Side-chain changes in a minibinder directed at the copper chaperone PCu(A)C

The target is PCu(A)C from Sphingomonas, a member of a family of bacterial copper chaperones. The sequence used may represent one domain of the protein.

Target sequence: MGVRRMRRFSMIVTVAALSACTPAGTLSADNAWVRLPAVAGQPGAAYFTVQGGATADTLLAVSSRAALKAELHENMKGEHGMMSMAPLKDVAVPAGGKLAFAPGGRHVMLFSIGPAVKPGQTVPLQLSFASGKTLQLDAKVVGAGDPAPGS

Starting binder, 71 residues: QKIVEFIFKFDDNGDPVFVPEELFKYFSEDFREEIRKQFSVLYNSYKKGKITKKEYKDNLMEAFFIAAYRQ

In silico complex, binder last:
């Protein structure tokens, strides 16, 4: 008779442990894709979303063996149709926050993408953070005029 | 560190209305050829309904700025 009431403590602790088991500490990224240029030899662009972990971090660099060089950039909208693009040295990832790289915003310029890379393939991206963590993503490749994957 | 800025507008049909042509003519022929090809591909995809108007505008601006950054 008393044994079943002792299980309530276990369930309460289990519910609290399940709440503690929510991904409160996992730096991760998803939705990686690359847009190829229409003119071979021009830069392409890479995009992805980073989910912040339990502590703040900083995205320092992106690389891929499918390209010789990669740079972080951001497009900005101003007044009266003014547009600008500037390089980013690094990008803050707030704890539990979201950092998006998407068309019209932040992107990775990929220089000298290998000529064998074609729409429908995947290419690896490696994200490097100030904490020393790295993430590897498989980016879906689309052509210059193709919709973003999953649209 | 290079910042590229342009006034860049689109009309009601989604076609770009460029900032004064005299600025555009200072770009190299390689840049202008690259932009013609990028714009042609994007415009055709938009007119065929492969991409939305928003995708067309965002990708066209991004392609232009990426190419201009290399100048």

The site combines a face of the target's strands, including Tyr47, His73, Met83, Met85, His107 and Met109, with loops around Ala38 to Pro43 and Ala144 to Pro147. In the starting design, the binder's first strand pairs with the target backbone at Met83 and Met85, its second helix meets the loops, and its third helix lies across the strands. All structures and binding outcomes here come from computational prediction, and none has been measured. Each mutant is built on the best design so far and compared with it, and all changes are in the binder.

(1) The mutant V4I, I66Q, Y69T comes out behind in the prediction. It has no reliable placement on the target, so only the old contacts can be read. Binder Val4 pairs with the backbone of target Met85, while binder Ile66 and Tyr69 together cover target Pro43, His73, Met85, His107 and Met109. Smaller or more polar side chains probably cover this largely nonpolar surface less well.

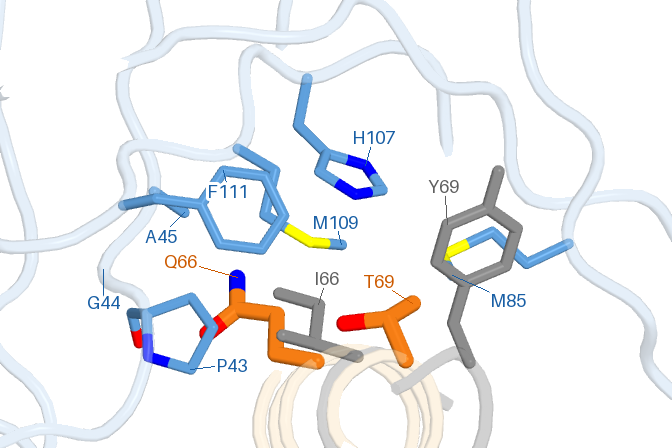
I66Q and Y69T near target Pro43, Met85, His107 and Met109, with old side chains in gray, new ones in orange and target residues in blue. Here and below, any dashes link polar atoms that lie close in one sampled model; a bond that most other predictions lack is treated as absent in the text.

(2) With Q1K, K2L and E62Y, the modelled interface deteriorates, and the binder's position becomes uncertain. Binder Gln1 had rested against target Pro87, and Lys2 was peripheral. Binder Glu62 had formed hydrogen bonds with target Tyr47, His107 and the Gly104 backbone, a network that a bulky tyrosine is unlikely to reproduce.

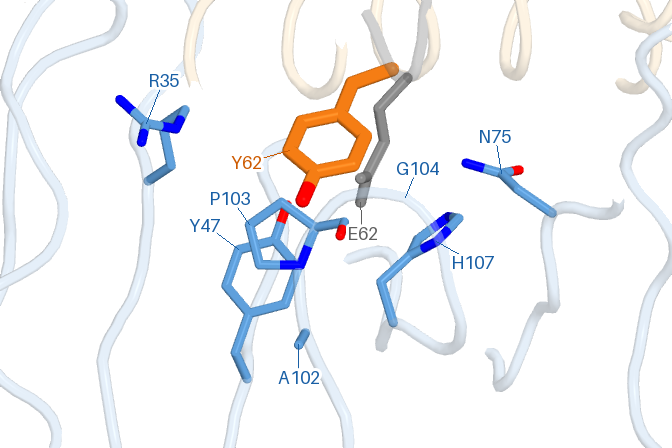
E62Y, laid onto the earlier design's pose, with target Tyr47, Gly104 and His107.

(3) Combining I51R, E55D and N59A is expected to hurt, and no dependable binding mode emerges. Binder Ile51 had made a nonpolar contact with target Pro147, whereas Glu55 and Asn59 only grazed the target. The new arginine may be poorly suited to a neighborhood that includes target Arg35, although its effect is not isolated.

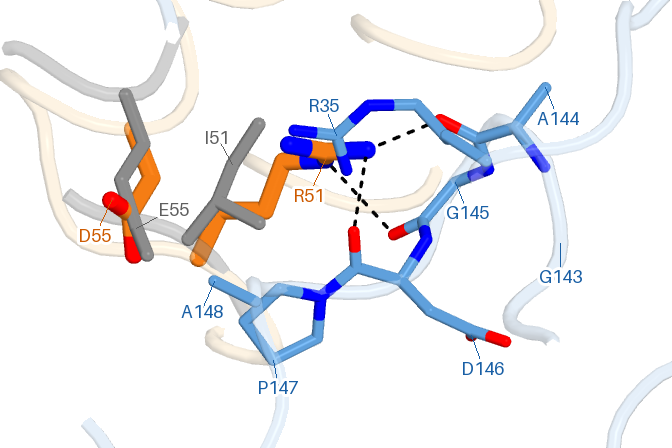
I51R and E55D beside target Arg35 and the loop from Gly143 to Ala148.

(4) The changes E5Y, F8V and K50Y leave the mutant behind in the prediction, without a well-defined complex. Binder Glu5 had lain against target Ser84, Phe8 had brushed Gly81 and Met83, and Lys50 had brushed Asp146 and Pro147. These modest contacts do not explain the result.

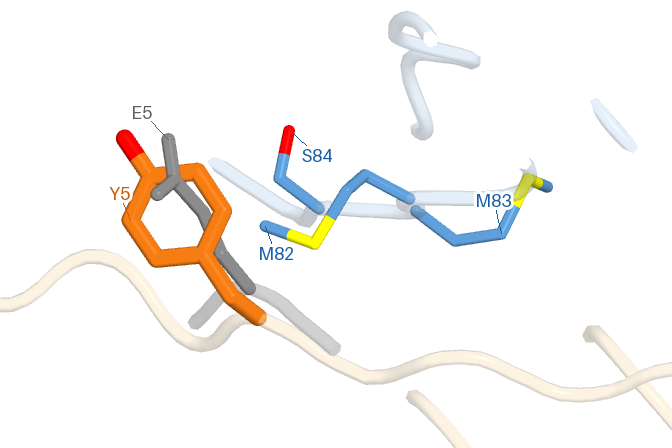
E5Y next to target Met82, Met83 and Ser84.

(5) After I7Y, K9N, K37W and K50M, the modelled interface deteriorates and cannot be located with confidence. Of the four binder residues, only Lys37 had a firm contact, with target Val39. Tryptophan may crowd that loop, and methionine removes a positive charge near target Asp146.

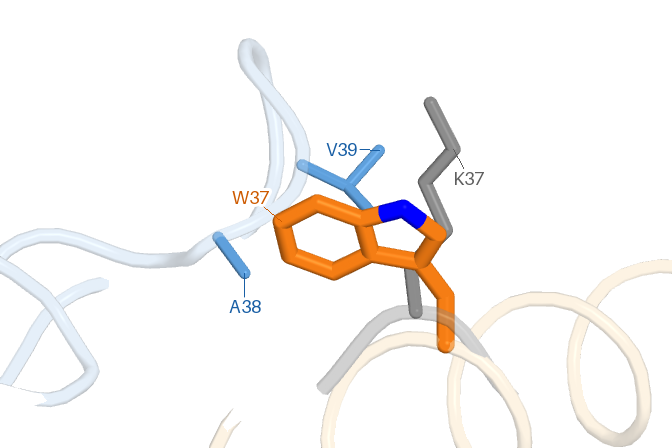
K37W, laid onto the earlier design's pose, with target Ala38 and Val39.

(6) The pair I7Y and Q38L leaves the prediction essentially unchanged. Binder Tyr7 makes fuller contact with target Met82 than isoleucine did, but Leu38 cannot keep the glutamine's hydrogen bond to the backbone of target Ala38. Binder Asp58 also loses contact with target Pro103 and Gly104. Gains and losses may cancel, and the starting design stays in place.

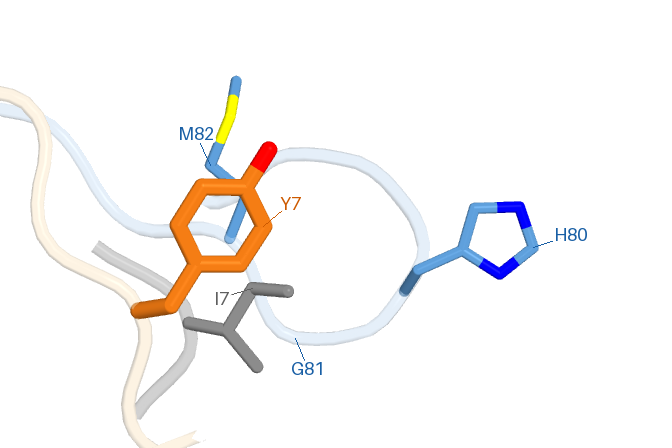
I7Y near target His80, Gly81 and Met82.

(7) With F39V and N59D, the modelled interface improves. Binder Asn59 had only skirted target Arg35, whereas the similarly sized but negative Asp59 forms a salt bridge with it. This is the likeliest source of the gain, since position 39 has no stable target contact with either side chain, though an indirect effect is possible. Binder Glu33 and Glu34 also gain contacts at target Val39 and Ala38, while binder Arg70 loses its hydrogen bond to target Gln42. Both changes are carried forward.

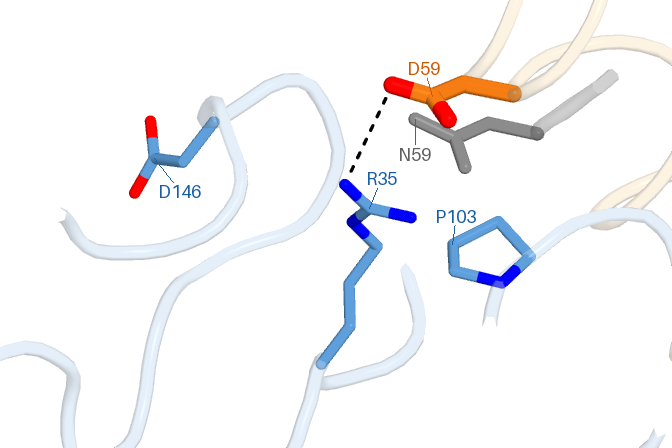
N59D with target Arg35, Pro103 and Asp146.

(8) The mutant F6L, E34R, M61R, Y69R falls far behind in the prediction and has no trustworthy placement. Binder Phe6 had paired with the backbone of target Met83, and Glu34 had hydrogen-bonded to the backbone of target Ala38 and Val39. Binder Met61 had contacted target Met83, and Tyr69 had covered His73, Met85, Met109 and Phe111. Bringing two arginines onto this methionine-rich surface is plausibly costly.

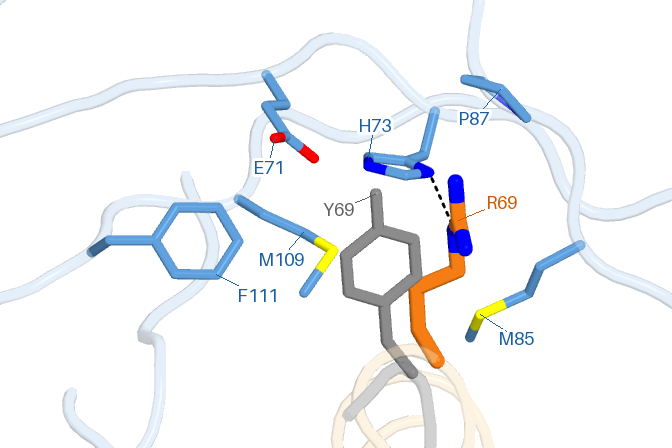
Y69R among target Glu71, His73, Met85, Met109 and Phe111.

(9) Together, Q38L, K57I, F65L and A67L are expected to help greatly. Binder Leu65 keeps the phenylalanine's contact with target Met83 and exchanges Met85 for Asn75 and Ser84. Leu67 reaches target Gln42, which alanine did not, Leu38 stays against target Ala38, and Ile57 makes no lasting target contact. Binder Val41, Leu42 and Ser45 gain contacts with target Ala38, Ala144 and Gly145, respectively, as Glu33 and Glu34 lose some. The helices may be better seated, but no one change can be credited. This becomes the best design so far.

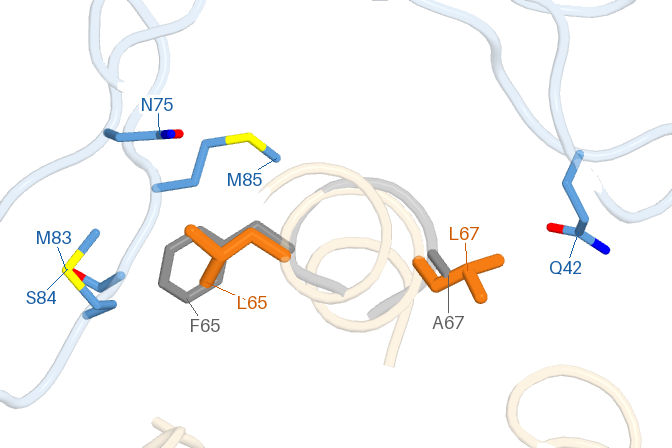
F65L and A67L with target Gln42, Asn75, Met83, Ser84 and Met85.

(10) L42I with E55Q comes out behind in the prediction. Binder Leu42 had rested on target Ala144, but isoleucine, which branches closer to the backbone, merely grazes Gly145. Gln55 loses the glutamate's faint contacts, and the salt bridge that binder Lys50 now makes with target Asp146 disappears. Despite gains elsewhere, a looser hold on this loop may account for the result.

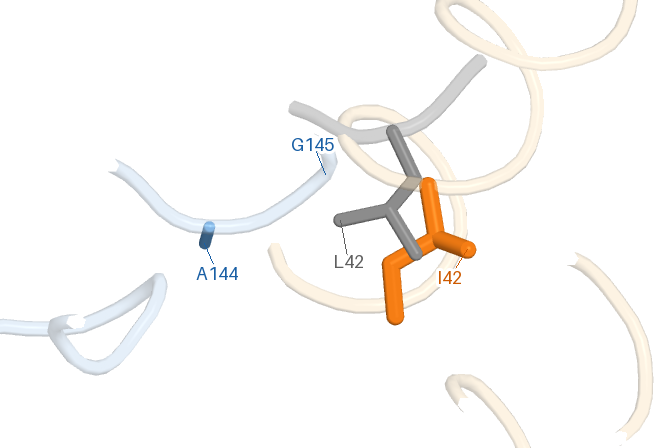
L42I beside target Ala144 and Gly145.

(11) The modelled interface deteriorates sharply with E5D, K50Y and E62L, leaving no credible binding mode. Binder Glu5 had contacted target Met82. More notably, tyrosine cannot keep the salt bridge from binder Lys50 to target Asp146, and leucine cannot keep the hydrogen bonds from binder Glu62 to target Tyr47, Asn75 and Gly104. Losing both polar anchors is a likely cause.

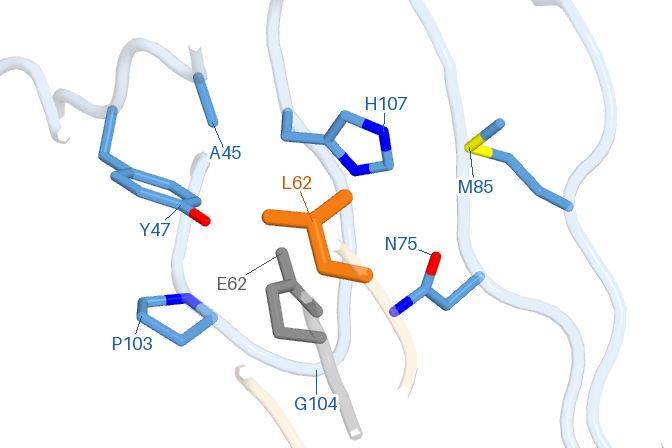
E62L among target Tyr47, Asn75, Pro103, Gly104 and His107.

(12) The set V4I, V41L and E55M is expected to hurt badly, and the binder's location is unresolved. Binder Val41 had fitted against target Ala38, while Val4 and Glu55 made only glancing contacts. Leucine may be too long for the space at position 41, but the old contacts give no firm explanation.

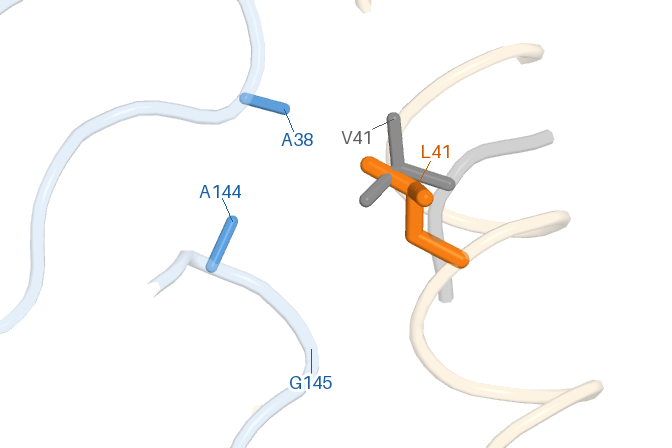
V41L near target Ala38, Ala144 and Gly145.

(13) V4F and Y69H put the mutant far behind in the prediction. Binder Phe4, like the valine, only brushes target Met83. His69 retains the tyrosine's contacts with target His73, Met85 and Met109 and adds a hydrogen bond to Glu71. The contacts do not account for so large a loss, although a smaller, more polar ring may cover the methionines less effectively.

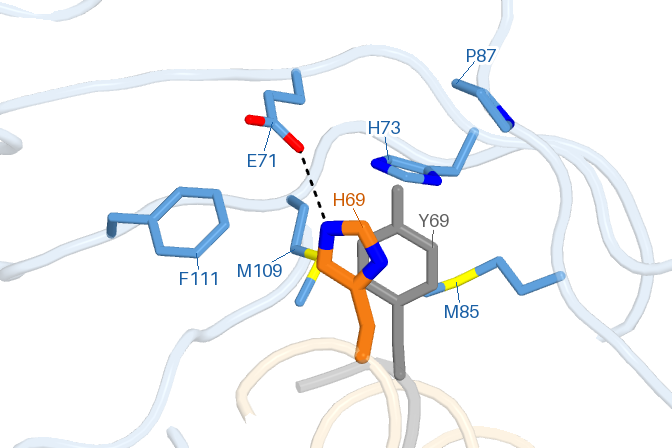
Y69H with target Glu71, His73, Met85 and Met109.

(14) With E62L and Y69L, the modelled interface deteriorates severely, and no reliable complex is obtained. Binder position 62 again gives up its hydrogen bonds to target Tyr47, Asn75 and Gly104, while position 69 loses the ring that lay over target His73, Met85 and Met109. Nonpolar character alone appears insufficient for this pair of positions.

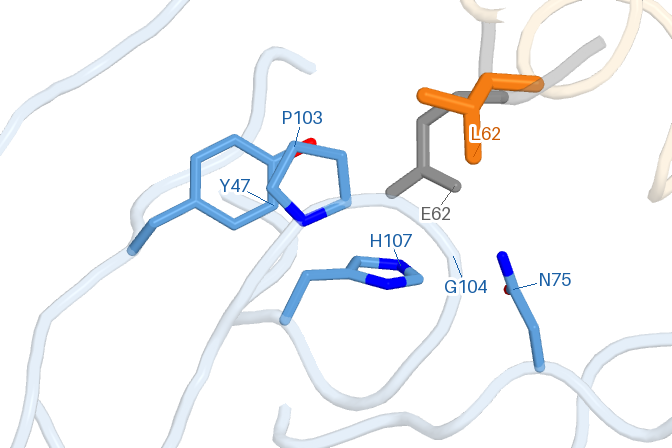
E62L, laid onto the earlier design's pose, with target Tyr47, Asn75, Gly104 and His107.

(15) The combination K2W, D59R and I66T is expected to hurt. Binder Arg59 hydrogen-bonds to the backbone of target Ala144 and Asp146, but replaces the salt bridge to target Arg35 with two positive charges close together. Binder Thr66 keeps target Met109 and loses Pro43 and His107, while position 2 remains off the interface. Binder Leu42, Lys50 and Glu62 lose contacts as well. Repulsion and reduced coverage probably both contribute.

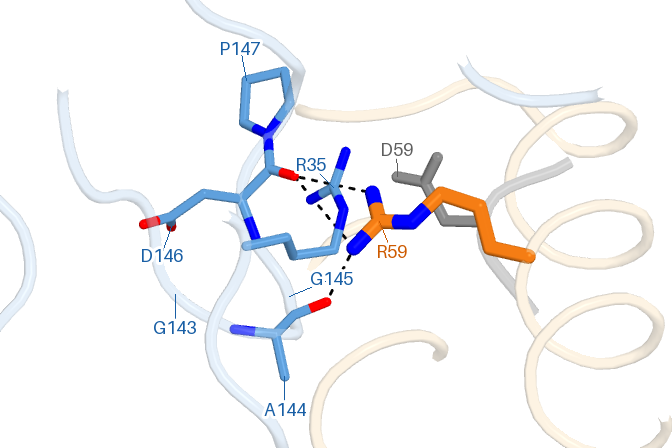
D59R beside target Arg35, Ala144 and Asp146.

(16) I51Q, E62R and Y69Q come out about level in the prediction. The binder shifts on the target. Its Arg62 hydrogen-bonds to target Tyr47 and extends over Ala45, Met85, His107 and Met109, taking up part of the surface that Tyr69 covered and Gln69 no longer contacts. Binder Gln51 trades target Pro147 for Arg35 and a backbone hydrogen bond with Gly145. This rearrangement may compensate for the lost glutamate and tyrosine, but the changes are not retained.

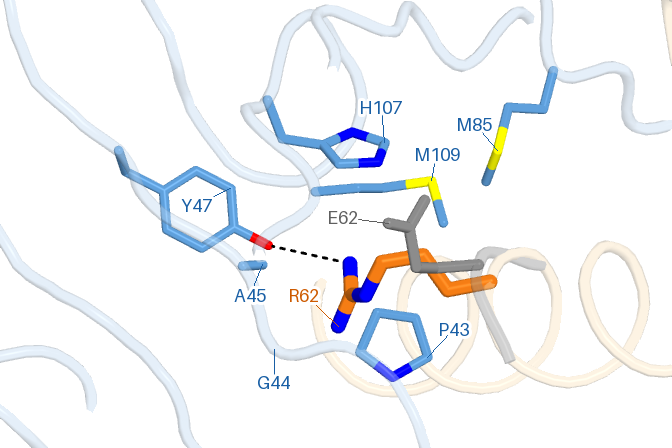
E62R, with the old binder laid onto the new pose, near target Ala45, Tyr47, Met85, His107 and Met109.

(17) The mutant E5K, K9N, R70N comes out ahead in the prediction. Binder Lys5 contacts target Ser84 where the glutamate contacted Met82, and position 9 stays clear of the target. Asn70 preserves the arginine's hydrogen bond to target Gln42 and its contact with Pro43, using a shorter, neutral side chain. Binder Ile3 and Glu34 gain contacts with target Ala86 and Val39, while Ile66 loses His107. These small differences do not clearly explain the gain. All three changes are kept.

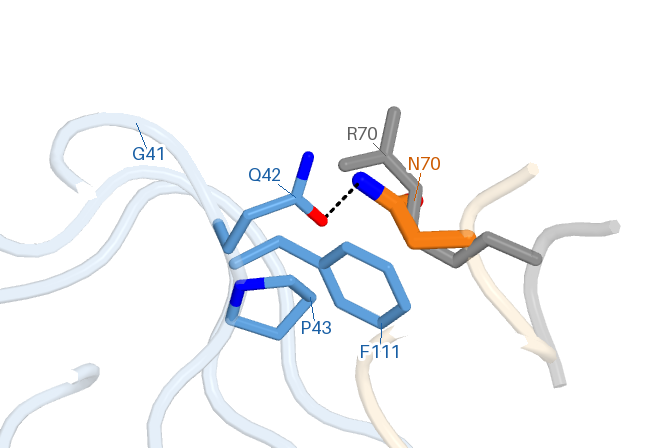
R70N with target Gln42, Pro43 and Phe111.

(18) On adding I7N, E34N and M61T, the modelled interface improves. Binder Thr61 contacts target Met83, which Met61 was no longer doing, and binder Leu65 and Ile66 regain target Asn75 and His107. Binder Asn7 leaves target Met82, and Asn34 keeps Val39. Hydrogen bonds are lost from binder positions 34 and 70 to target Gln42, and from the Phe8 backbone to target Gly81. A closer fit of the third helix may outweigh these losses. This mutant is now the best design so far.

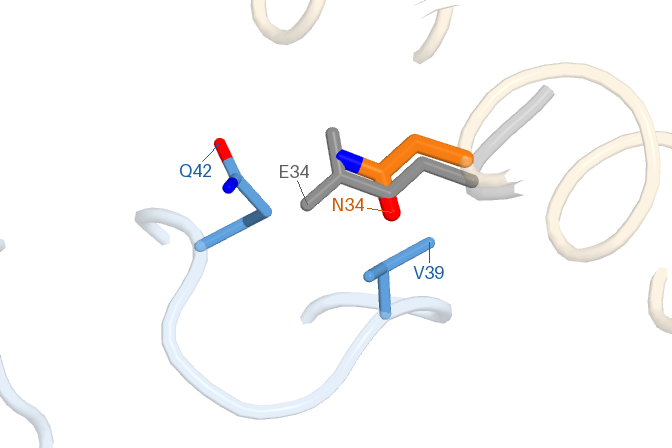
E34N beside target Val39 and Gln42.

(19) F8I with L42V is expected to hurt. Binder Ile8 gains only a marginal contact with target Gly81, and Val42 scarcely reaches target Ala144, where leucine had rested. Binder Leu38, Val41 and Glu62 gain contacts, evidently without compensating. As in mutant 10, a side chain that branches near the backbone seems to lack the reach needed at position 42.

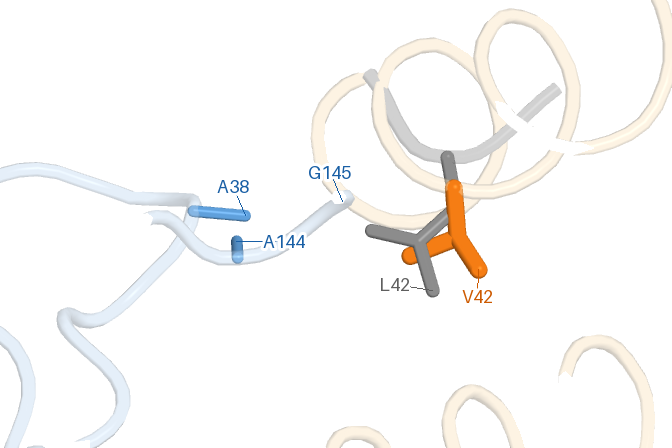
L42V near target Ala38, Ala144 and Gly145.

The best design overall is mutant 18, which comes out far ahead of the start and has a confidently predicted interface. It carries E5K, I7N, K9N, E34N, Q38L, F39V, K57I, N59D, M61T, F65L, A67L and R70N.

Final binder: QKIVKFNFNFDDNGDPVFVPEELFKYFSEDFRENIRKLVSVLYNSYKKGKITKKEYIDDLTEAFLILAYNQ

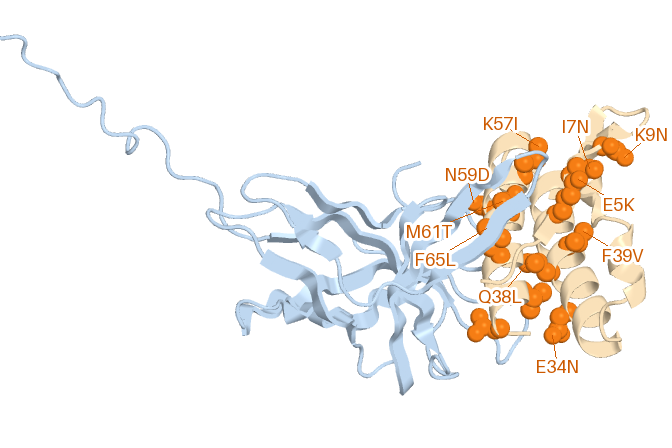
The final complex, with the target in pale blue, the binder in pale orange and side chains that differ from the start as orange spheres.

The predictions favor a binder whose third helix combines polar anchors with nonpolar coverage, although no change was tested alone. Binder Asp59 complements target Arg35, and Glu62 hydrogen-bonds to target Tyr47, Asn75 and Gly104. Compact side chains at binder positions 61 and 65, threonine and leucine, suit target Met83. Binder Ile66 and the aromatic Tyr69 cover the surface formed by target Pro43, His73, Met85, His107 and Met109, with Leu67 and Asn70 at its rim.

Around this center, the predictions favor backbone pairing between binder Val4 and target Met83. At the loops, they favor binder Val41 against target Ala38, Leu42 against Ala144, Ser45 hydrogen-bonded to Gly145, a positive Lys50 opposite Asp146, and Ile51 against Pro147.

The changes to avoid, judging from the mutants predicted to fare worse, are a positive charge at binder position 59, leucine or tyrosine at 62, polar residues at 66, isoleucine or valine at 42, larger residues at 4 or 41, and loss of the charge at 50. Replacing Tyr69 is tolerated only in a shifted complex where Arg62 covers part of the same surface, and that arrangement brings no predicted gain.